Replacements in a nanobody against a BON domain-containing protein

The target is a BON domain-containing protein from a Chloroflexota bacterium: MTVYRIRLKEHLDQHWSSWLGGLMVIHEANGETVLTGEVVDQAALHGLLTKVRDLQLTLISVSPLEARPLSKEEAKEEPNRGHQPV

The starting nanobody, numbered sequentially along its chain, is: QVQLVESGGGSVQAGGSLRLSCAASGVISSILLMGWFRQAPGKQREFVAAIVILNGNTYYADSVKGRFTITRDNAKNTMYLQMDSLKPEDTAVYYCNAMARAAEYYRKSYWGQGTQVTVSS

Predicted starting complex, target first:
């Protein structure tokens, strides 16, 4: 189970939240709609995205809330401090 | 603008059937999806079923799957909800809804006034 944030270009009425998997509907000042909440698995995510397509909504992004880029620290210490000839 | 008029509500005993109708008028070409919601006393309005206008895809709440069937007559701009094997838990005011394109990036819901469905045991 993962919390997702799904950003849509269109303003969407909040009454449809139960049909959209019970996700919270957030209306932003720029007119966009953000759907946020728990999605039980990938099949549920794809089912939600099919509903977005069926409403002809413009999908801007789909993001899990815990995605992290690799950091410089996660690059390993250098064993190439000359212990290898060749 | 879109106007919706429901009909077909009433009282039945458990195990009975009812058919609801929703006639749409106004800017019909703007409608993307039509559906049914219901509200029992003291509860929030909940989704029941929907039909996508462009491709005919249908969606149902888990509580009604296998018992309710949503259909649409494109020529009459009318949506139907066939409700079979009714239970007392289905007692509610049923609302027709249409989601429509109100502007390029604006989707607006239009609602009917509701029709009462009462299922007695």
């Amino acid at each position: 189970m993962t919390v997702y944030r799904i950003r849509l270009k269109e303003h969407l009425d909040q009454h449809w939240s139960s049909w959209l998997g019970g996700l919270m509907v957030i209306h932003e000042a720029n007119g966009e709609t953000v759907l946020t909440g728990e999605v039980v698995d990938q099949a549920a995510l794809h089912g939600l995205l099919t509903k977005v397509r069926d409403l002809q909504l413009t999908l801007i992004s789909v993001s899990p809330l815990e995605a992290r880029p690799l950091s410089k620290e996660e690059a390993k210490e250098e064993p190439n401090r000359g212990h290898q000839p060749v | 603008q879109v106007q919706l008029v429901e009909s077909g509500g009433g009282s039945v005993q458990a195990g009975g059937s009812l058919r609801l109708s929703c006639a749409a008028s106004g800017v019909i070409s703007s409608i993307l999806l039509m559906g049914w919601f219901r509200q029992a006393p003291g509860k929030q309005r909940e989704f029941v079923a929907a039909i996508v206008i462009l491709n005919g895809n249908t969606y149902y709440a888990d509580s009604v799957k296998g018992r309710f069937t949503i259909t649409r007559d494109n020529a009459k701009n009318t949506m139907y909800l066939q409700m079979d094997s009714l239970k007392p838990e289905d007692t509610a005011v049923y609302y027709c809804n249409a989601m429509a394109r109100a502007a390029e990036y604006y989707r607006k819901s239009y609602w009917g006034q509701g029709t009462q469905v009462t299922v007695s045991s």

All structures and binding outcomes here are computational predictions, and none has been measured.

1. The binder's M99, in CDR3, lies against target residues L12, W16 and L55. What does M99E do? Predicted affinity hardly changes, and the replacement is not kept. E99 hydrogen-bonds to W16 and still touches it, but leaves both leucines. The polar gain may offset the lost hydrophobic contact.

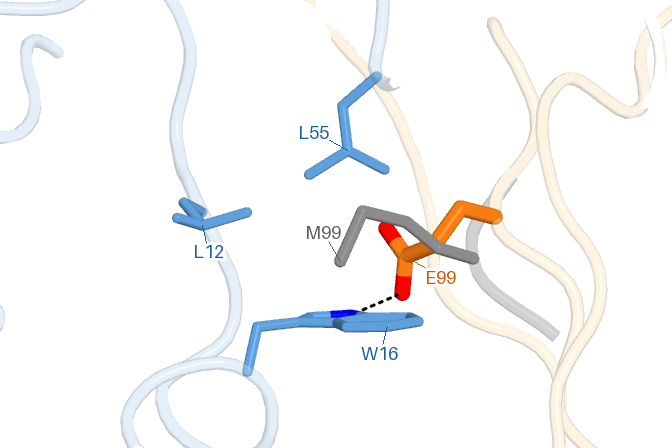
M99E beside target L12, W16 and L55, with the old side chain gray, the new one orange and target residues blue. In every panel, a dashed line is a polar contact in that particular model; the text goes by what most predictions agree on, which may be fewer bonds.

2. Binder L32 in CDR1 grazes target L55 and Q56, while in CDR3, N97 touches W16, Y106 touches H11, and R107 forms a salt bridge with E10, contacts L57 and bonds to the H11 and Q56 backbone. How does L32Y/N97H/Y106T/R107H fare? It is a poorer predicted binder and is dropped. Y32 bonds to the target's L55 backbone and H97 stays on W16, but T106 has no stable contact and H107 loses arginine's polar interactions. That loss is a plausible cause, though no replacement is isolated.

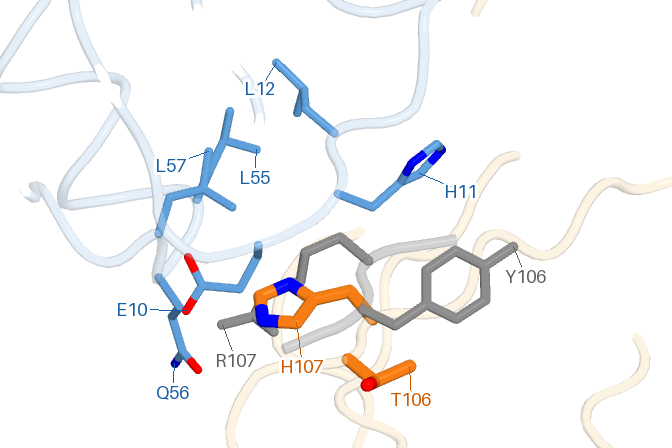
R107H and Y106T near target E10, H11, L12 and L55 to L57.

3. What happens with L32F alone, where the binder's leucine only brushes target L55 and Q56? It is predicted to be tolerated, without benefit, so the parent sequence stands. The ring rests against both residues, but binder L33 leaves target W19 and binder M99 leaves L12 and L55, perhaps cancelling the gain.

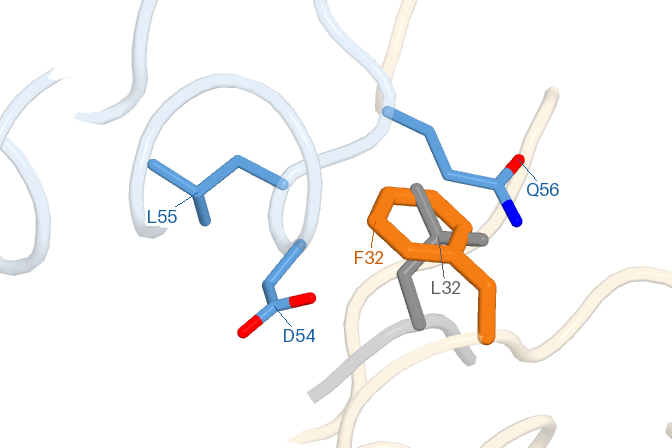
L32F with target D54, L55 and Q56.

4. In CDR2, binder Y59 lies against target W19 and K51 and hydrogen-bonds to D54. What follows when Y59F removes its hydroxyl? Predicted affinity rises, and this design becomes the parent sequence. F59 keeps the W19 and K51 contacts without the hydrogen bond, and binder R107 now reaches target L12. The ring seems to be what matters, and the hydroxyl's bond may not repay the cost of shedding water.

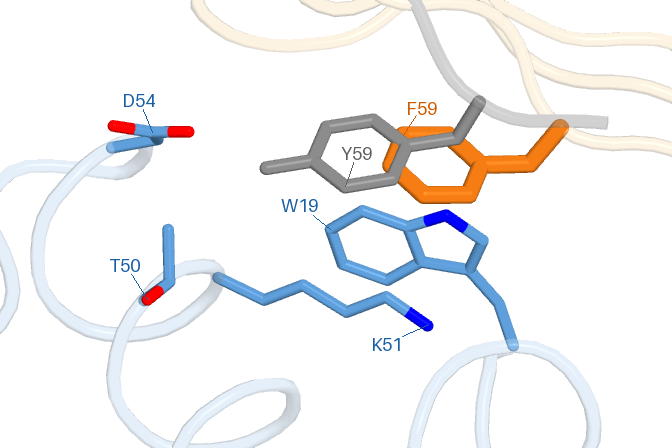
Y59F among target W19, T50, K51 and D54.

5. Binder L33, in CDR1, meets the hydrophobic target residues W16, W19 and L55. How does L33M compare? The replacement is expected to hurt and is discarded. M33 touches the same residues, so the contacts do not explain the result. Possibly a flexible, unbranched side chain suits this spot less well than leucine.

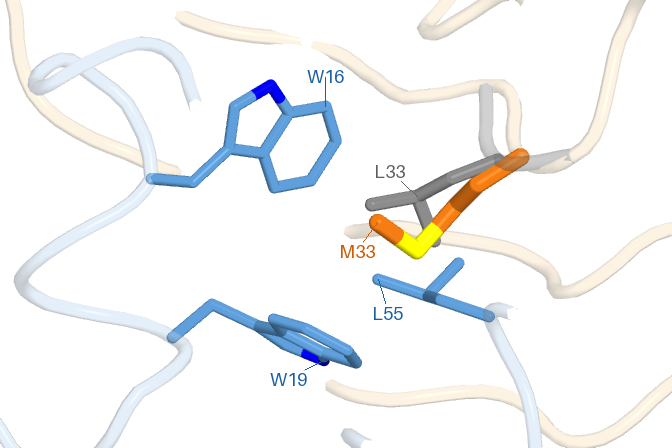
L33M against target W16, W19 and L55.

6. Besides L33 on target W16, W19 and L55, the binder has L54 of CDR2 skimming D54 and Q56, N97 hydrogen-bonded to W16, and Y106 against H11. What is the effect of L33V/L54G/N97V/Y106R? Predicted affinity falls, leaving the parent sequence in place. V33 misses W19, G54 makes no lasting contact, V97 cannot hydrogen-bond to W16, and R106 only grazes E10. Binder F47 and A50 also leave W16. Looser packing around the tryptophans may be responsible, but the replacements cannot be judged separately.

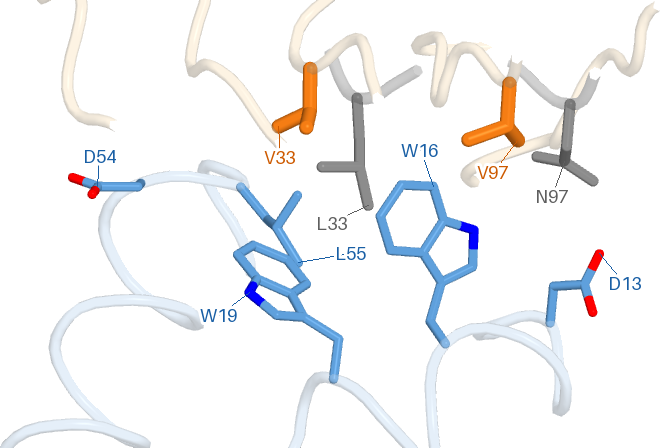
L33V and N97V with target D13, W16, W19, D54 and L55.

7. The binder's S109, in CDR3, touches and hydrogen-bonds to target D13. What does S109H bring? This design is a far poorer predicted binder and is set aside. H109 touches D13 without the bond, and binder Y105 and R107 lose their backbone hydrogen bonds to target H11. In this parent sequence, the larger ring probably disturbs the pairing of CDR3 with the target loop.

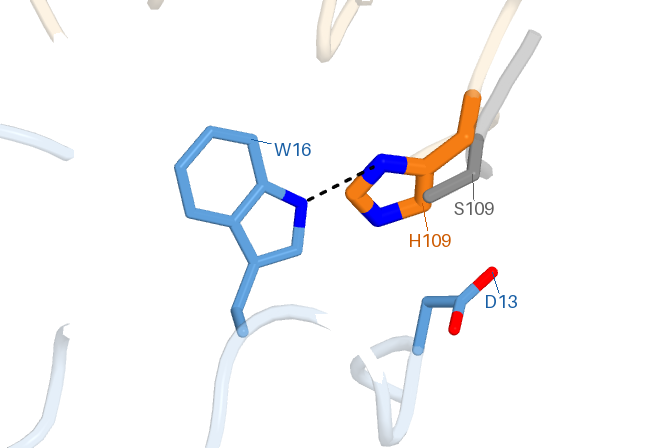
S109H beside target D13 and W16.

8. Binder V52, in CDR2, makes only glancing contact with target W19 and D54. Does V52T matter? It is predicted to be damaging and is not adopted. T52 has no consistent target contact, and little else explains the decline. Threonine resembles valine in shape, but its hydroxyl may lack a partner here.

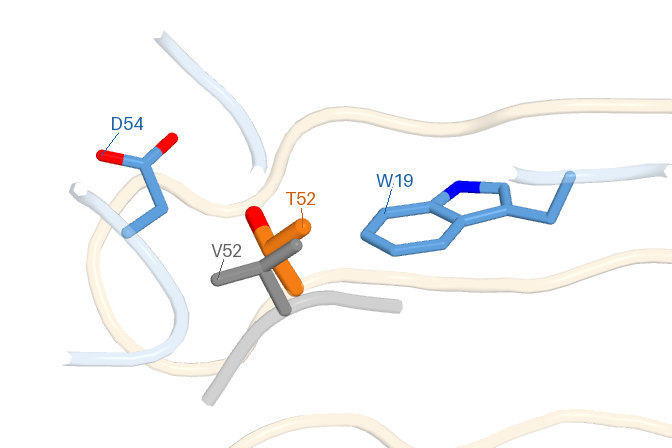
V52T near target W19 and D54.

9. Binder L32 lightly touches target L55 and Q56, V52 is marginally in contact with W19 and D54, N57 in CDR2 grazes D54, and Y106 rests on H11. What comes of L32F/V52T/N57S/Y106E? The combination is predicted to be advantageous and becomes the parent sequence. The nanobody settles differently: F32 meets target E10, Q56 and L57, T52 meets L55 and Q56, and neither S57 nor E106 keeps a stable contact. Binder N55 moves its hydrogen bond from target D54 to Q56. Earlier, L32F alone was neutral and V52T unfavorable, so the gain may depend on the new orientation, with no single replacement earning the credit.

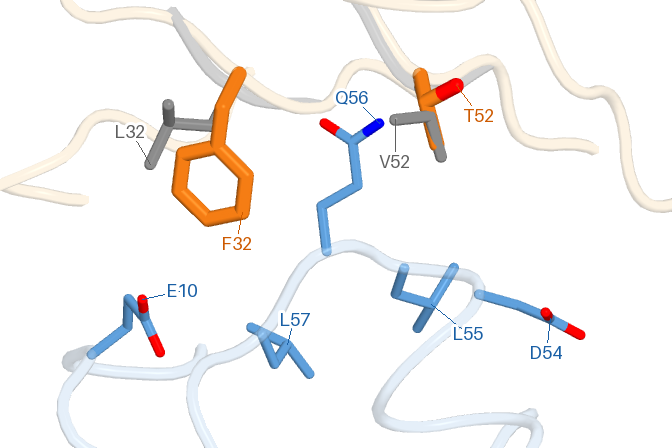
L32F and V52T with target E10 and D54 to L57, the old binder overlaid on the new pose.

10. Binder L33 now contacts target W16 and L55. How does L33M fare in this setting? Predicted affinity falls sharply, and leucine stays. M33 adds contact with target D54, but the nanobody moves, taking its F32 off L57 and its T52 off L55 and Q56. Methionine may unsettle the arrangement that leucine supports.

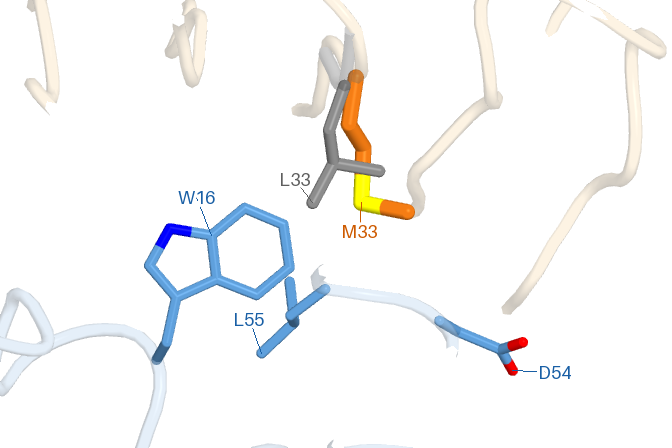
L33M with target W16, D54 and L55, the old binder overlaid on the new pose.

11. In the current parent sequence, M99 touches target L12, D13 and W16. What does M99E do here? It gives a better predicted binder and is carried forward. E99 again hydrogen-bonds to W16, presumably through the indole NH, while leaving L12 and D13. Binder R101 gains a hydrogen bond to target Q56, and Y105 gains contact with K9 and E10. Unlike in design 1, methionine has no L55 contact to surrender, which may make the exchange more favorable.

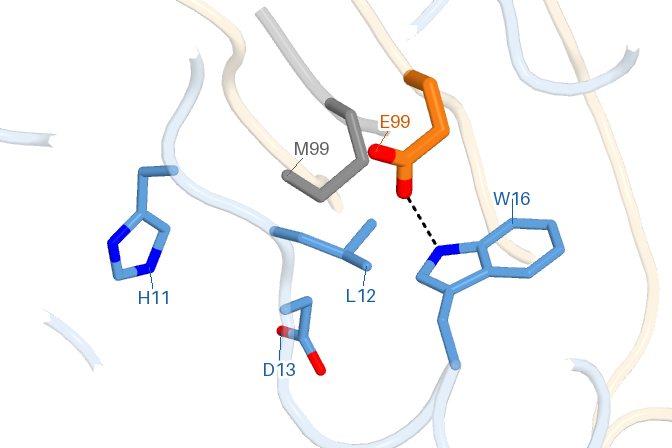
M99E near target H11, L12, D13 and W16.

12. Binder F32 now touches just Q56 on the target. What happens when F32L restores leucine? Predicted affinity holds about level, and the parent sequence keeps F32. L32 hydrogen-bonds to Q56 through its backbone, while binder R101 loses its bond to that residue. As in design 3, the aromatic ring appears dispensable.

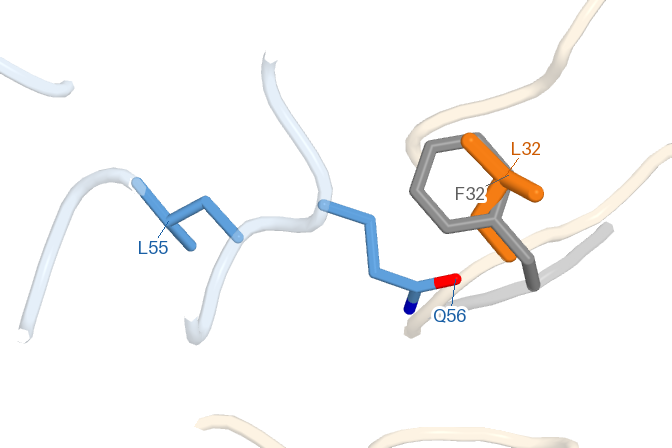
F32L beside target L55 and Q56.

13. The ring of binder F59 lies against target W19 and D54. What is expected of F59E? It is predicted to be severely damaging and is rejected. E59 still touches W19 but brings a negative charge close to D54. Repulsion between the carboxylates, together with the loss of aromatic packing, is the likely reason.

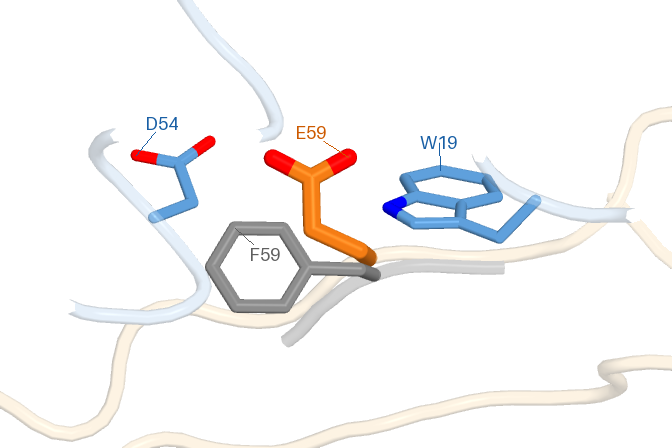
F59E with target W19 and D54.

14. Binder S109 now touches target D13 without a hydrogen bond. How does S109H perform here? It is predicted to be tolerated but offers no advantage, so serine remains. H109 contacts target H11, L12 and D13, bonding to H11 and to the backbone of both H11 and D13. The contrast with design 7 suggests that histidine's fit depends on how CDR3 sits, and added contacts need not raise predicted affinity.

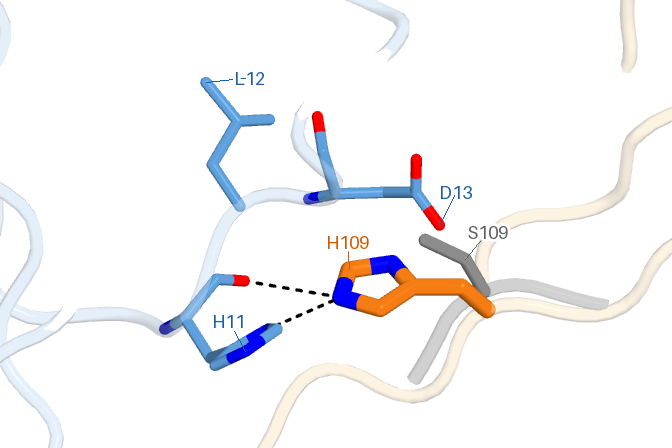
S109H along target H11, L12 and D13.

15. Binder R107 contacts target E10 and L57 and hydrogen-bonds to the L55 backbone. What does R107L change? The replacement is expected to hurt and is not retained. L107 keeps only the E10 contact. Binder R101 forms a salt bridge with E10 and switches to the Q56 backbone, apparently without making up the loss. Leucine probably lacks both the reach and the hydrogen-bond donors this position needs.

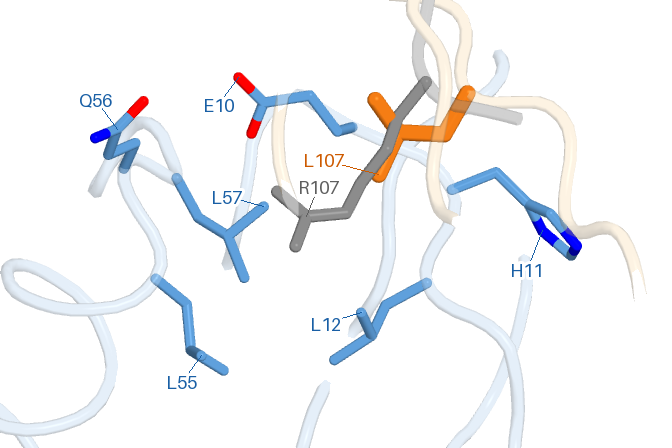
R107L near target E10, H11, L12 and L55 to L57.

16. What if R107I puts a beta-branched side chain in place of the same arginine, which spans target E10, L57 and the L55 backbone? Predicted affinity falls, and the parent sequence is unchanged. I107 touches only E10, and binder R101 rearranges as it does with leucine. The matching results suggest that the missing arginine matters more than the shape of its substitute.

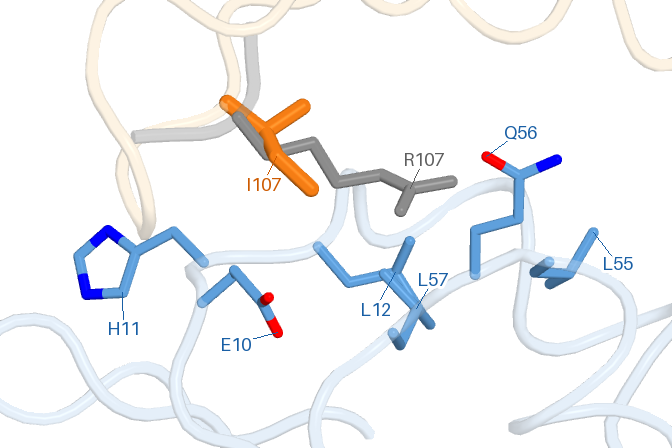
R107I near target E10, H11, L12 and L55 to L57.

The best design overall is design 11, which carries L32F/V52T/N57S/Y59F/M99E/Y106E and is a far better predicted binder than the starting nanobody: QVQLVESGGGSVQAGGSLRLSCAASGVISSIFLMGWFRQAPGKQREFVAAITILNGSTFYADSVKGRFTITRDNAKNTMYLQMDSLKPEDTAVYYCNAEARAAEYERKSYWGQGTQVTVSS

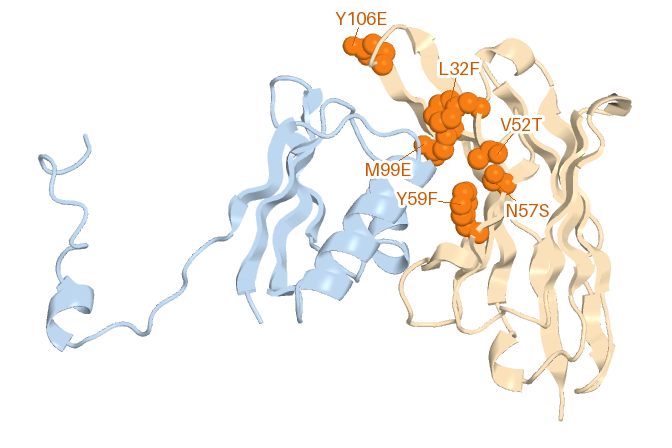
The final complex, with the target pale blue, the binder pale orange and side chains that differ from the start as orange spheres.

Against the target's helical H15, W16 and W19, the predictions favor a largely hydrophobic, aromatic face. Binder L33, F37 and F47 cover W16, F47 and F59 meet W19, and F37, R45 and W111 meet H15, although these framework positions are never varied here. Leucine is preferred at 33 and phenylalanine at 59. Glutamate at 99 offers W16 a hydrogen bond, with a predicted benefit only in the later orientation.

Along the target's loops, the predictions favor a long hydrogen-bond donor, arginine, at binder position 107, reaching E10, L57 and the nearby L55 backbone. Binder R101 bonds to Q56, Y105 lies over K9, E10 and T58, and S109 and W111 meet D13. Position 32 accepts leucine or phenylalanine, while serine is the safer choice at 109. The predictions disfavor a negative charge at 59 beside target D54, methionine at 33, shorter hydrophobic side chains at 107, and V52T on its own.